Engineer: The target is a TubC N-terminal docking domain-containing protein from Marinobacter, possibly just one domain of it: MSALAYLHEHGLQAESLPGDRIAVWPGEAITPALERWIAEHKPEIVSELRKSAAPAEKKNQNPHAILLKMAEQLQASPAILRALLDSDDMQDIAEGVISRAHLLAYFRQMYTP

The starting minibinder is: MSLKELLLSIYKKKGYSKYSKDVIELIENLSKYVRLGNFLEVGDYDDSLDLKTQIKEYKRIIFVKETNPEVRKIYKEIFKEALKELN

Predicted complex (target, then binder):
């Protein structure tokens, strides 16, 4: 069983980050045992993510389009989500500094019923 | 010069008095393994990366971890000034 398949079996998603790092979510599904397993198998996860990767995060992304898609995913108003971000955040999203995974994690903390 | 030393020097130079314990603790813990919001970042922090790259990594961490808008603003100011000094 591949490392990504193991993560998916436990309800987890993974994304590669710069510097040979990975993001794994949702955090509430990560037990201490899974956390240790992920750290131990990081090279395998990175390798599998590279093999399956779409092109790397690109500069000049449209942050407004990203917000619209996230508003649909969260069943939230785009205006409310936009209000949680300042112009520096919007530029970081556009430049690919802040990933969709980071943005989703932030919104789930800030936007709760 | 380490990222920690750069950020602390800027923090002290700006004279921020509010939230100083929280900011200092976070700066000192930036090189550690971190659980962030609804996801976990896993990886060894590499001090050999250039400081601009390190700042980008910490922008991501602060973006997710810090929800207090006043503290977020302080971090963003510190990161902007650090990038200016590295330029």
């Amino acid at each position: 069983m591949s490392a990504l398949a193991y993560l998916h079996e436990h309800g987890l998603q993974a994304e590669s980050l710069p510097g040979d790092r990975i993001a794994v979510w949702p955090g509430e599904a990560i037990t201490p045992a899974l956390e240790r397993w992920i750290a131990e198998h990081k090279p395998e996860i990175v390798s599998e993510l590279r093999k399956s990767a779409a092109p790397a995060e690109k500069k000049n992304q449209n942050p407004h389009a990203i917000l619209l898609k996230m508003a649909e995913q969260l069943q939230a108003s785009p205006a409310i989500l936009r209000a949680l971000l300042d112009s520096d955040d919007m530029q970081d999203i556009a430049e690919g500094v802040i990933s969709r995974a980071h943005l989703l994690a932030y919104f789930r903390q800030m936007y709760t019923p | 010069m380490s990222l920690k030393e750069l950020l602390l020097s800027i923090y002290k130079k700006k004279g921020y008095s509010k939230y100083s314990k929280d900011v200092i603790e976070l700066i000192e813990n930036l090189s550690k393994y971190v659980r962030l919001g609804n996801f976990l970042e896993v990886g060894d922090y590499d001090d050999s990366l250039d400081l601009k790259t390190q700042i980008k990594e910490y922008k991501r961490i602060i973006f997710v971890k810090e929800t207090n808008p006043e503290v977020r603003k302080i971090y963003k100011e510190i990161f902007k000034e650090a990038l200016k000094e590295l330029n």

Where do they meet?

Analyst: Binder strand 2 pairs with the target backbone at I22 and V24. Helix 3 sets binder F63 among target L85, I98, H102, L103 and Y106, while helix 4 offers positive charges to target D86, D88 and D89. All structures and effects here are computed predictions, with no experimental confirmation.

Engineer: The first step mutates the binder from V to Q at position 64. What happens?

Analyst: Predicted binding is greatly reduced against the parent, the best design so far. In helix 3, V64 rests against target H102 and A105. The mutant cannot be placed reliably, but a longer, polar side chain probably suits that patch poorly.

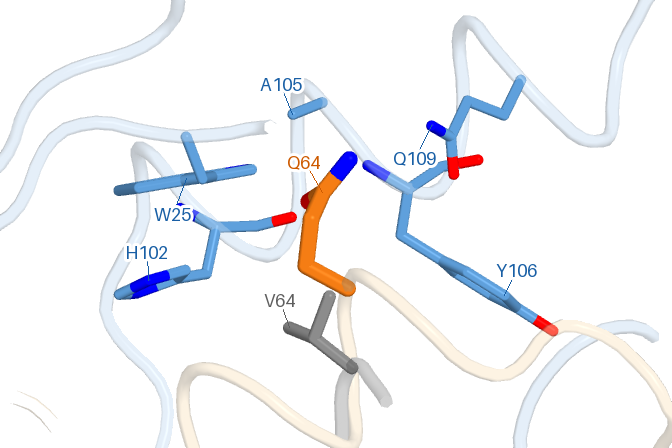
V to Q at position 64 near target H102 and A105, with the old side chain gray, the new orange and target residues blue. These views use one predicted model apiece and draw its polar contacts as dashes; the text follows the consensus of the predictions, so the two can differ.

Engineer: What about G to Q at position 43, K to E at 56, K to Y at 59 and K to R at 76?

Analyst: The set is expected to reduce affinity. Binder K56 and K59 touch target V97, and K59 and K76 form salt bridges to the acidic patch. The new contacts are uncertain. Lost positive charge may matter, though no mutation is isolated.

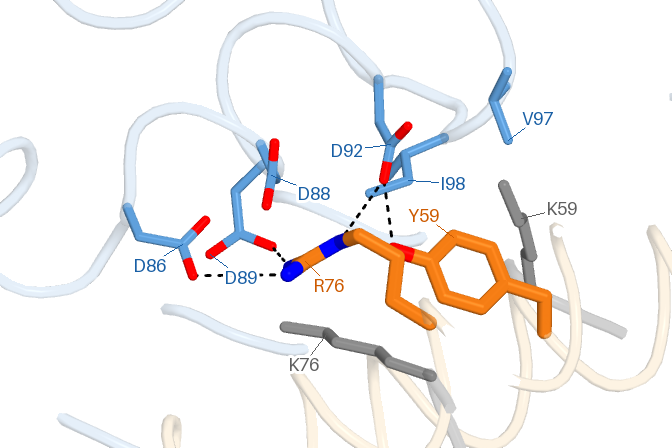
K to R at position 76 and K to Y at 59, with target D86, D89 and D92.

Engineer: And Y to E at position 33, N to V at 38, F to K at 39 and T to W at 67?

Analyst: Together they are predicted to be severely damaging, leaving no dependable arrangement. Binder F39 nestles among target A23, W25, A101, H102 and A105, where burying a charge could be costly. The other mutations may contribute.

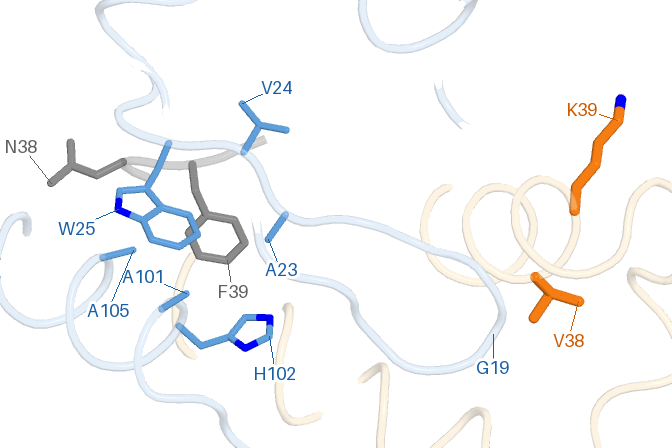
F to K at position 39 and N to V at 38, overlaid on the parent's pose near target W25 and H102.

Engineer: R to K at position 35, with F to L at 39 and K to L at both 59 and 76?

Analyst: Expected affinity falls sharply. Leucine cannot keep the lysines' salt bridges to target D92, D86 and D89, or offer a ring to target W25. Without a trustworthy structure, these remain possible causes.

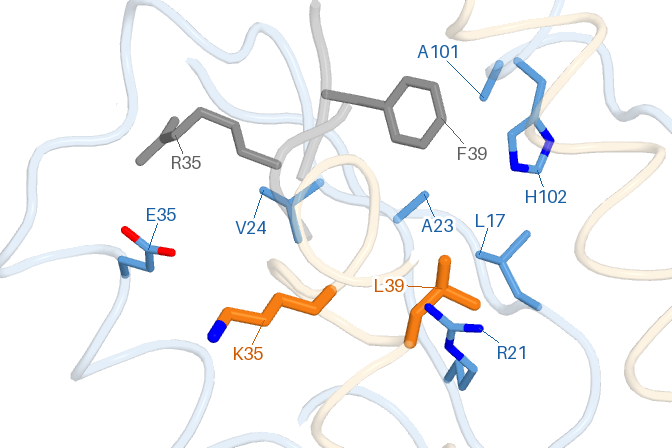
F to L at position 39 and R to K at 35, overlaid on the parent's pose near target A23, E35 and H102.

Engineer: How does R to Y at position 60 fare?

Analyst: It is predicted to be very damaging. From helix 3, R60 touches target P18 and H102 and hydrogen-bonds to the backbone of V97. Tyrosine's placement is unresolved, but its rigid ring may be unable to reproduce that bond.

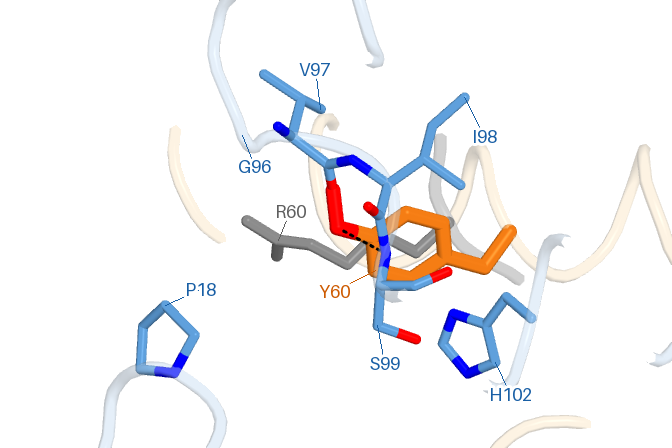
R to Y at position 60, with target P18, V97 and H102.

Engineer: And R to M at position 60?

Analyst: Predicted binding is reduced, less severely, again with uncertain geometry. Methionine is flexible, but like tyrosine it lacks arginine's charged tip, which suggests that the tip matters.

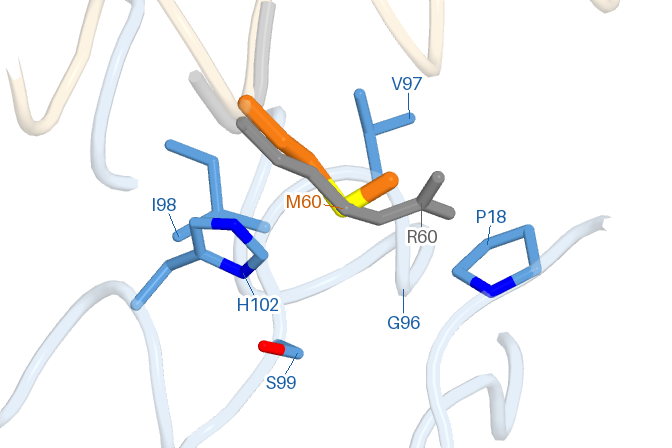
R to M at position 60, with target P18, V97 and H102.

Engineer: Y to F at position 33?

Analyst: Predicted binding is unchanged, so the parent stays. Neither ring makes a lasting target contact from strand 1, and the hydroxyl seems dispensable.

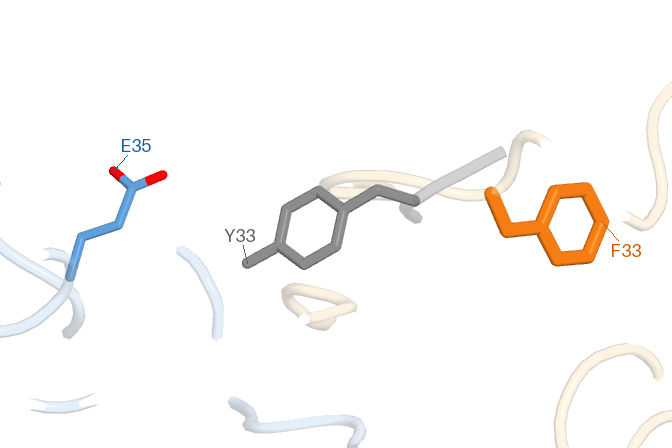
Y to F at position 33, with target E35.

Engineer: What does V to Y at position 64 do?

Analyst: It is expected to reduce affinity, and its fit is unclear. Both replacements outsize valine, so space beside target H102 and A105 may be limited. Size cannot be everything, since the bulkier tyrosine costs less than glutamine.

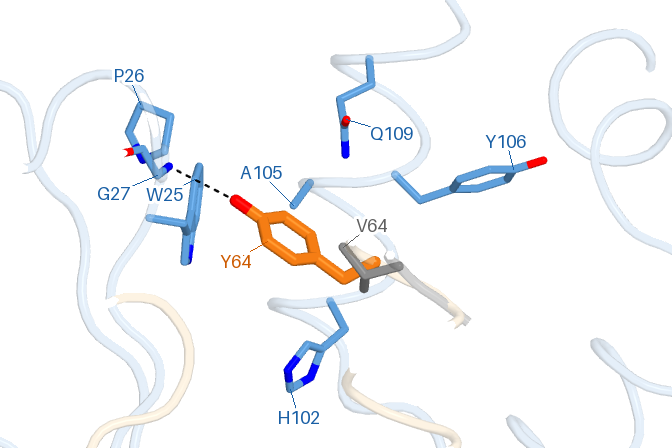
V to Y at position 64, with target H102, A105 and Y106.

Engineer: K to D at position 80?

Analyst: A large loss of affinity is predicted. K80, in helix 4, forms a salt bridge with target D88. No reliable complex emerges, but aspartate would plausibly turn that attraction into repulsion.

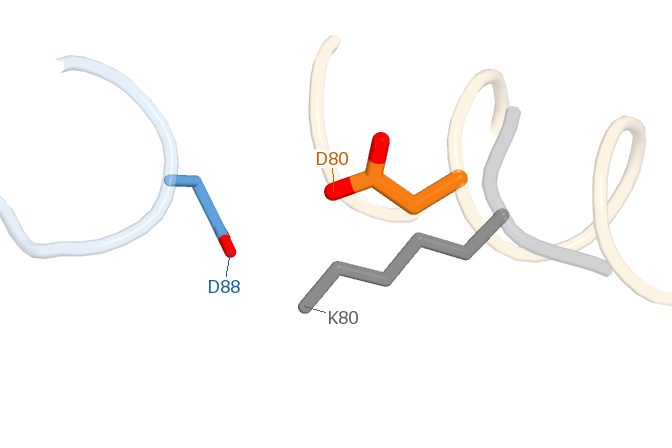
K to D at position 80, with target D88.

Engineer: T to R at position 67?

Analyst: That is predicted to be tolerated, without gain, and is not kept. This loop residue trades contact with target M110 for packing and a hydrogen bond with Q109, while binder K76 loses its packing against target D86. The changes may cancel.

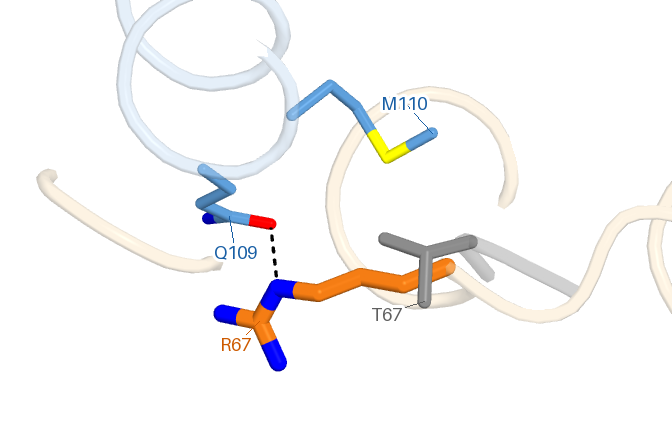
T to R at position 67, with target Q109 and M110.

Engineer: K to E at position 12?

Analyst: Predicted binding is improved, and this becomes the parent. Neither side chain steadily touches the target from helix 1, so contacts do not explain the gain.

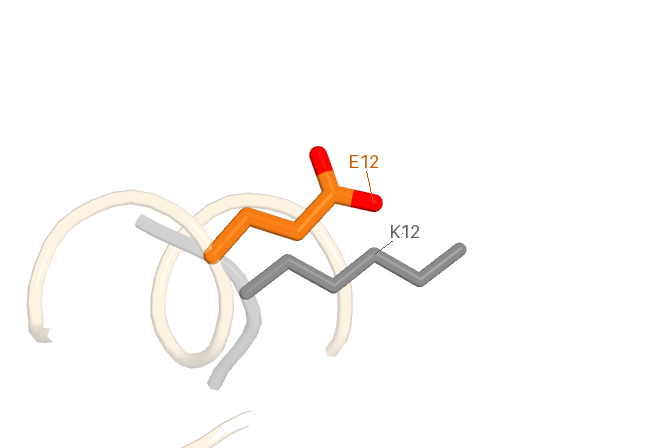
K to E at position 12, with the old binder overlaid on the new pose and no target residue close enough to draw.

Engineer: How about L to K at position 6, L to E at 49, E to F at 57 and T to S at 67?

Analyst: This step is predicted to be highly damaging and is dropped. In the parent, L49 touches target G19, E57 meets target R21, and T67 meets target M110. The mutant's contacts are unknown. Replacing leucines with charges might disturb the binder's fold, but the causes cannot be separated.

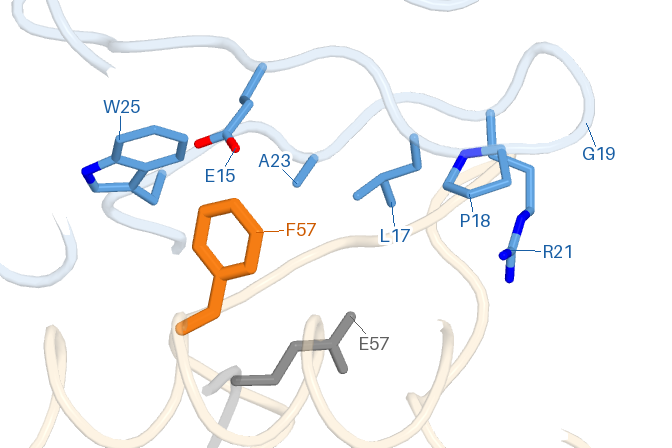
E to F at position 57, with target L17, P18 and R21.

Engineer: V to I at position 42?

Analyst: Expected affinity is about the same, and the parent stands. The backbone hydrogen bond to target I22 survives, while side-chain packing shifts from I22 to I38. Strand 2 apparently accommodates the extra methyl group without benefit.

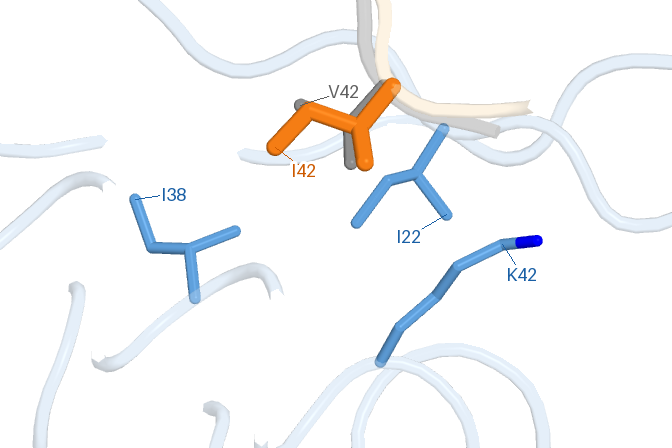
V to I at position 42, with target I22, I38 and K42.

Engineer: R to N at position 72?

Analyst: Predicted binding is greatly reduced. R72, in helix 4, pairs with target D89 and lies against Y106. The mutant has no clear placement, but short, neutral asparagine probably lacks the reach and charge to substitute.

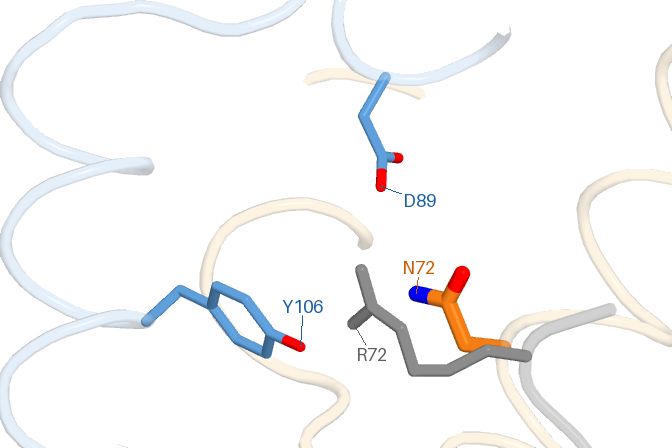
R to N at position 72, overlaid on the parent's pose near target D89 and Y106.

Engineer: Y to F at position 11, L to F at 40, E to Y at 41 and D to E at 44?

Analyst: The combination is expected to enhance affinity and becomes the parent. On strand 2, F40 keeps the backbone bond to target V24 and contacts with I30 and E35, and adds I38. Y41 gives up glutamate's salt bridge to target R21, keeps L17, and gains A23 and a hydrogen bond to H102. Position 11 has no steady contact, and 44 only grazes the target.

Elsewhere, binder R35 gains contacts with target I30 and E35, while binder R60 loses packing against target V97. The rings may cover this largely nonpolar surface better, though credit belongs to the whole set.

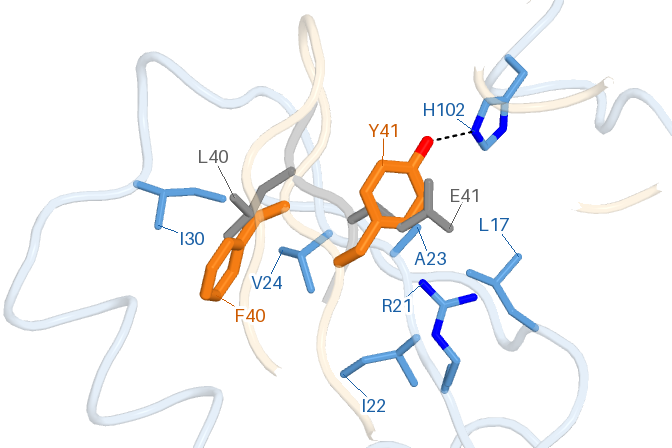
L to F at position 40 and E to Y at 41, with target L17, A23, I30 and H102.

Engineer: And E to F at position 57 alone?

Analyst: It is predicted to be advantageous and is kept. In helix 3, E57 touches target P18 and forms a salt bridge with R21. F57 instead lies against target L17 and R21, and binder R60 gains a hydrogen bond to the backbone of target S16. A ring against leucine and arginine may be worth more than the charge pair. The earlier set containing this mutation may therefore suffer from its other members or its different parent.

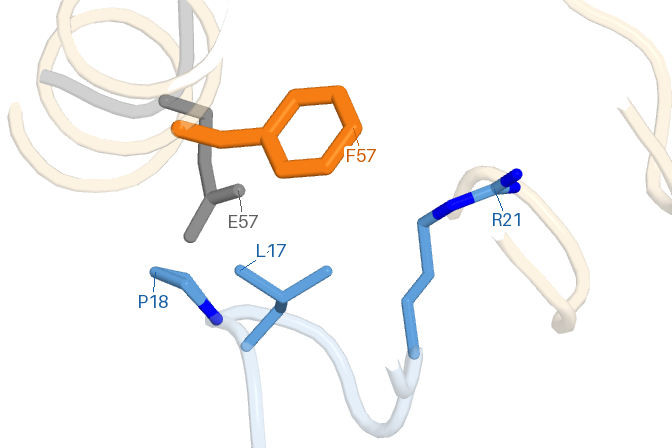
E to F at position 57, with target L17, P18 and R21.

Engineer: Which design is best overall?

Analyst: This one, with predicted binding far improved over the start. It carries F11, E12, F40, Y41, E44 and F57: MSLKELLLSIFEKKGYSKYSKDVIELIENLSKYVRLGNFFYVGEYDDSLDLKTQIKFYKRIIFVKETNPEVRKIYKEIFKEALKELN

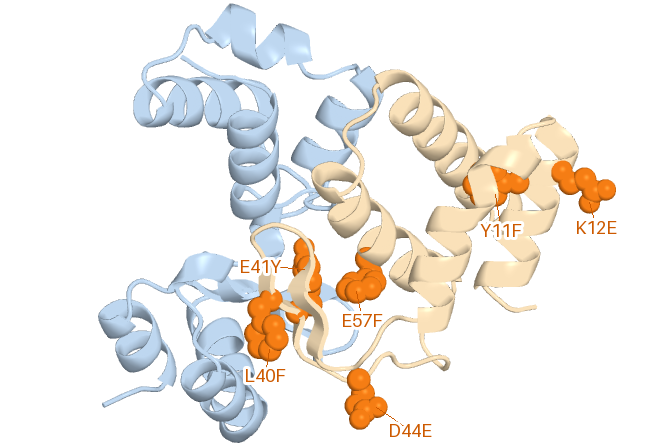
The final complex, with the target pale blue, the binder pale orange and side chains differing from the start as orange spheres.

Engineer: What does this target want from a binder?

Analyst: The predictions favor a paired strand with aromatic residues at binder positions 39 to 41, although those are only varied in groups, and valine or isoleucine at 42. In helix 3 they favor phenylalanine at 57, arginine at 60 and compact valine at 64. Binder F63 packs extensively but is never varied.

They also favor positive side chains toward the target's acidic patch, most clearly K80, with K59 and K76 supported less directly. Binder R72 is preferred too, though in the final complex it retains only its contact with target Y106. They argue against an acid at 80, asparagine at 72, larger residues at 64 and losing arginine at 60.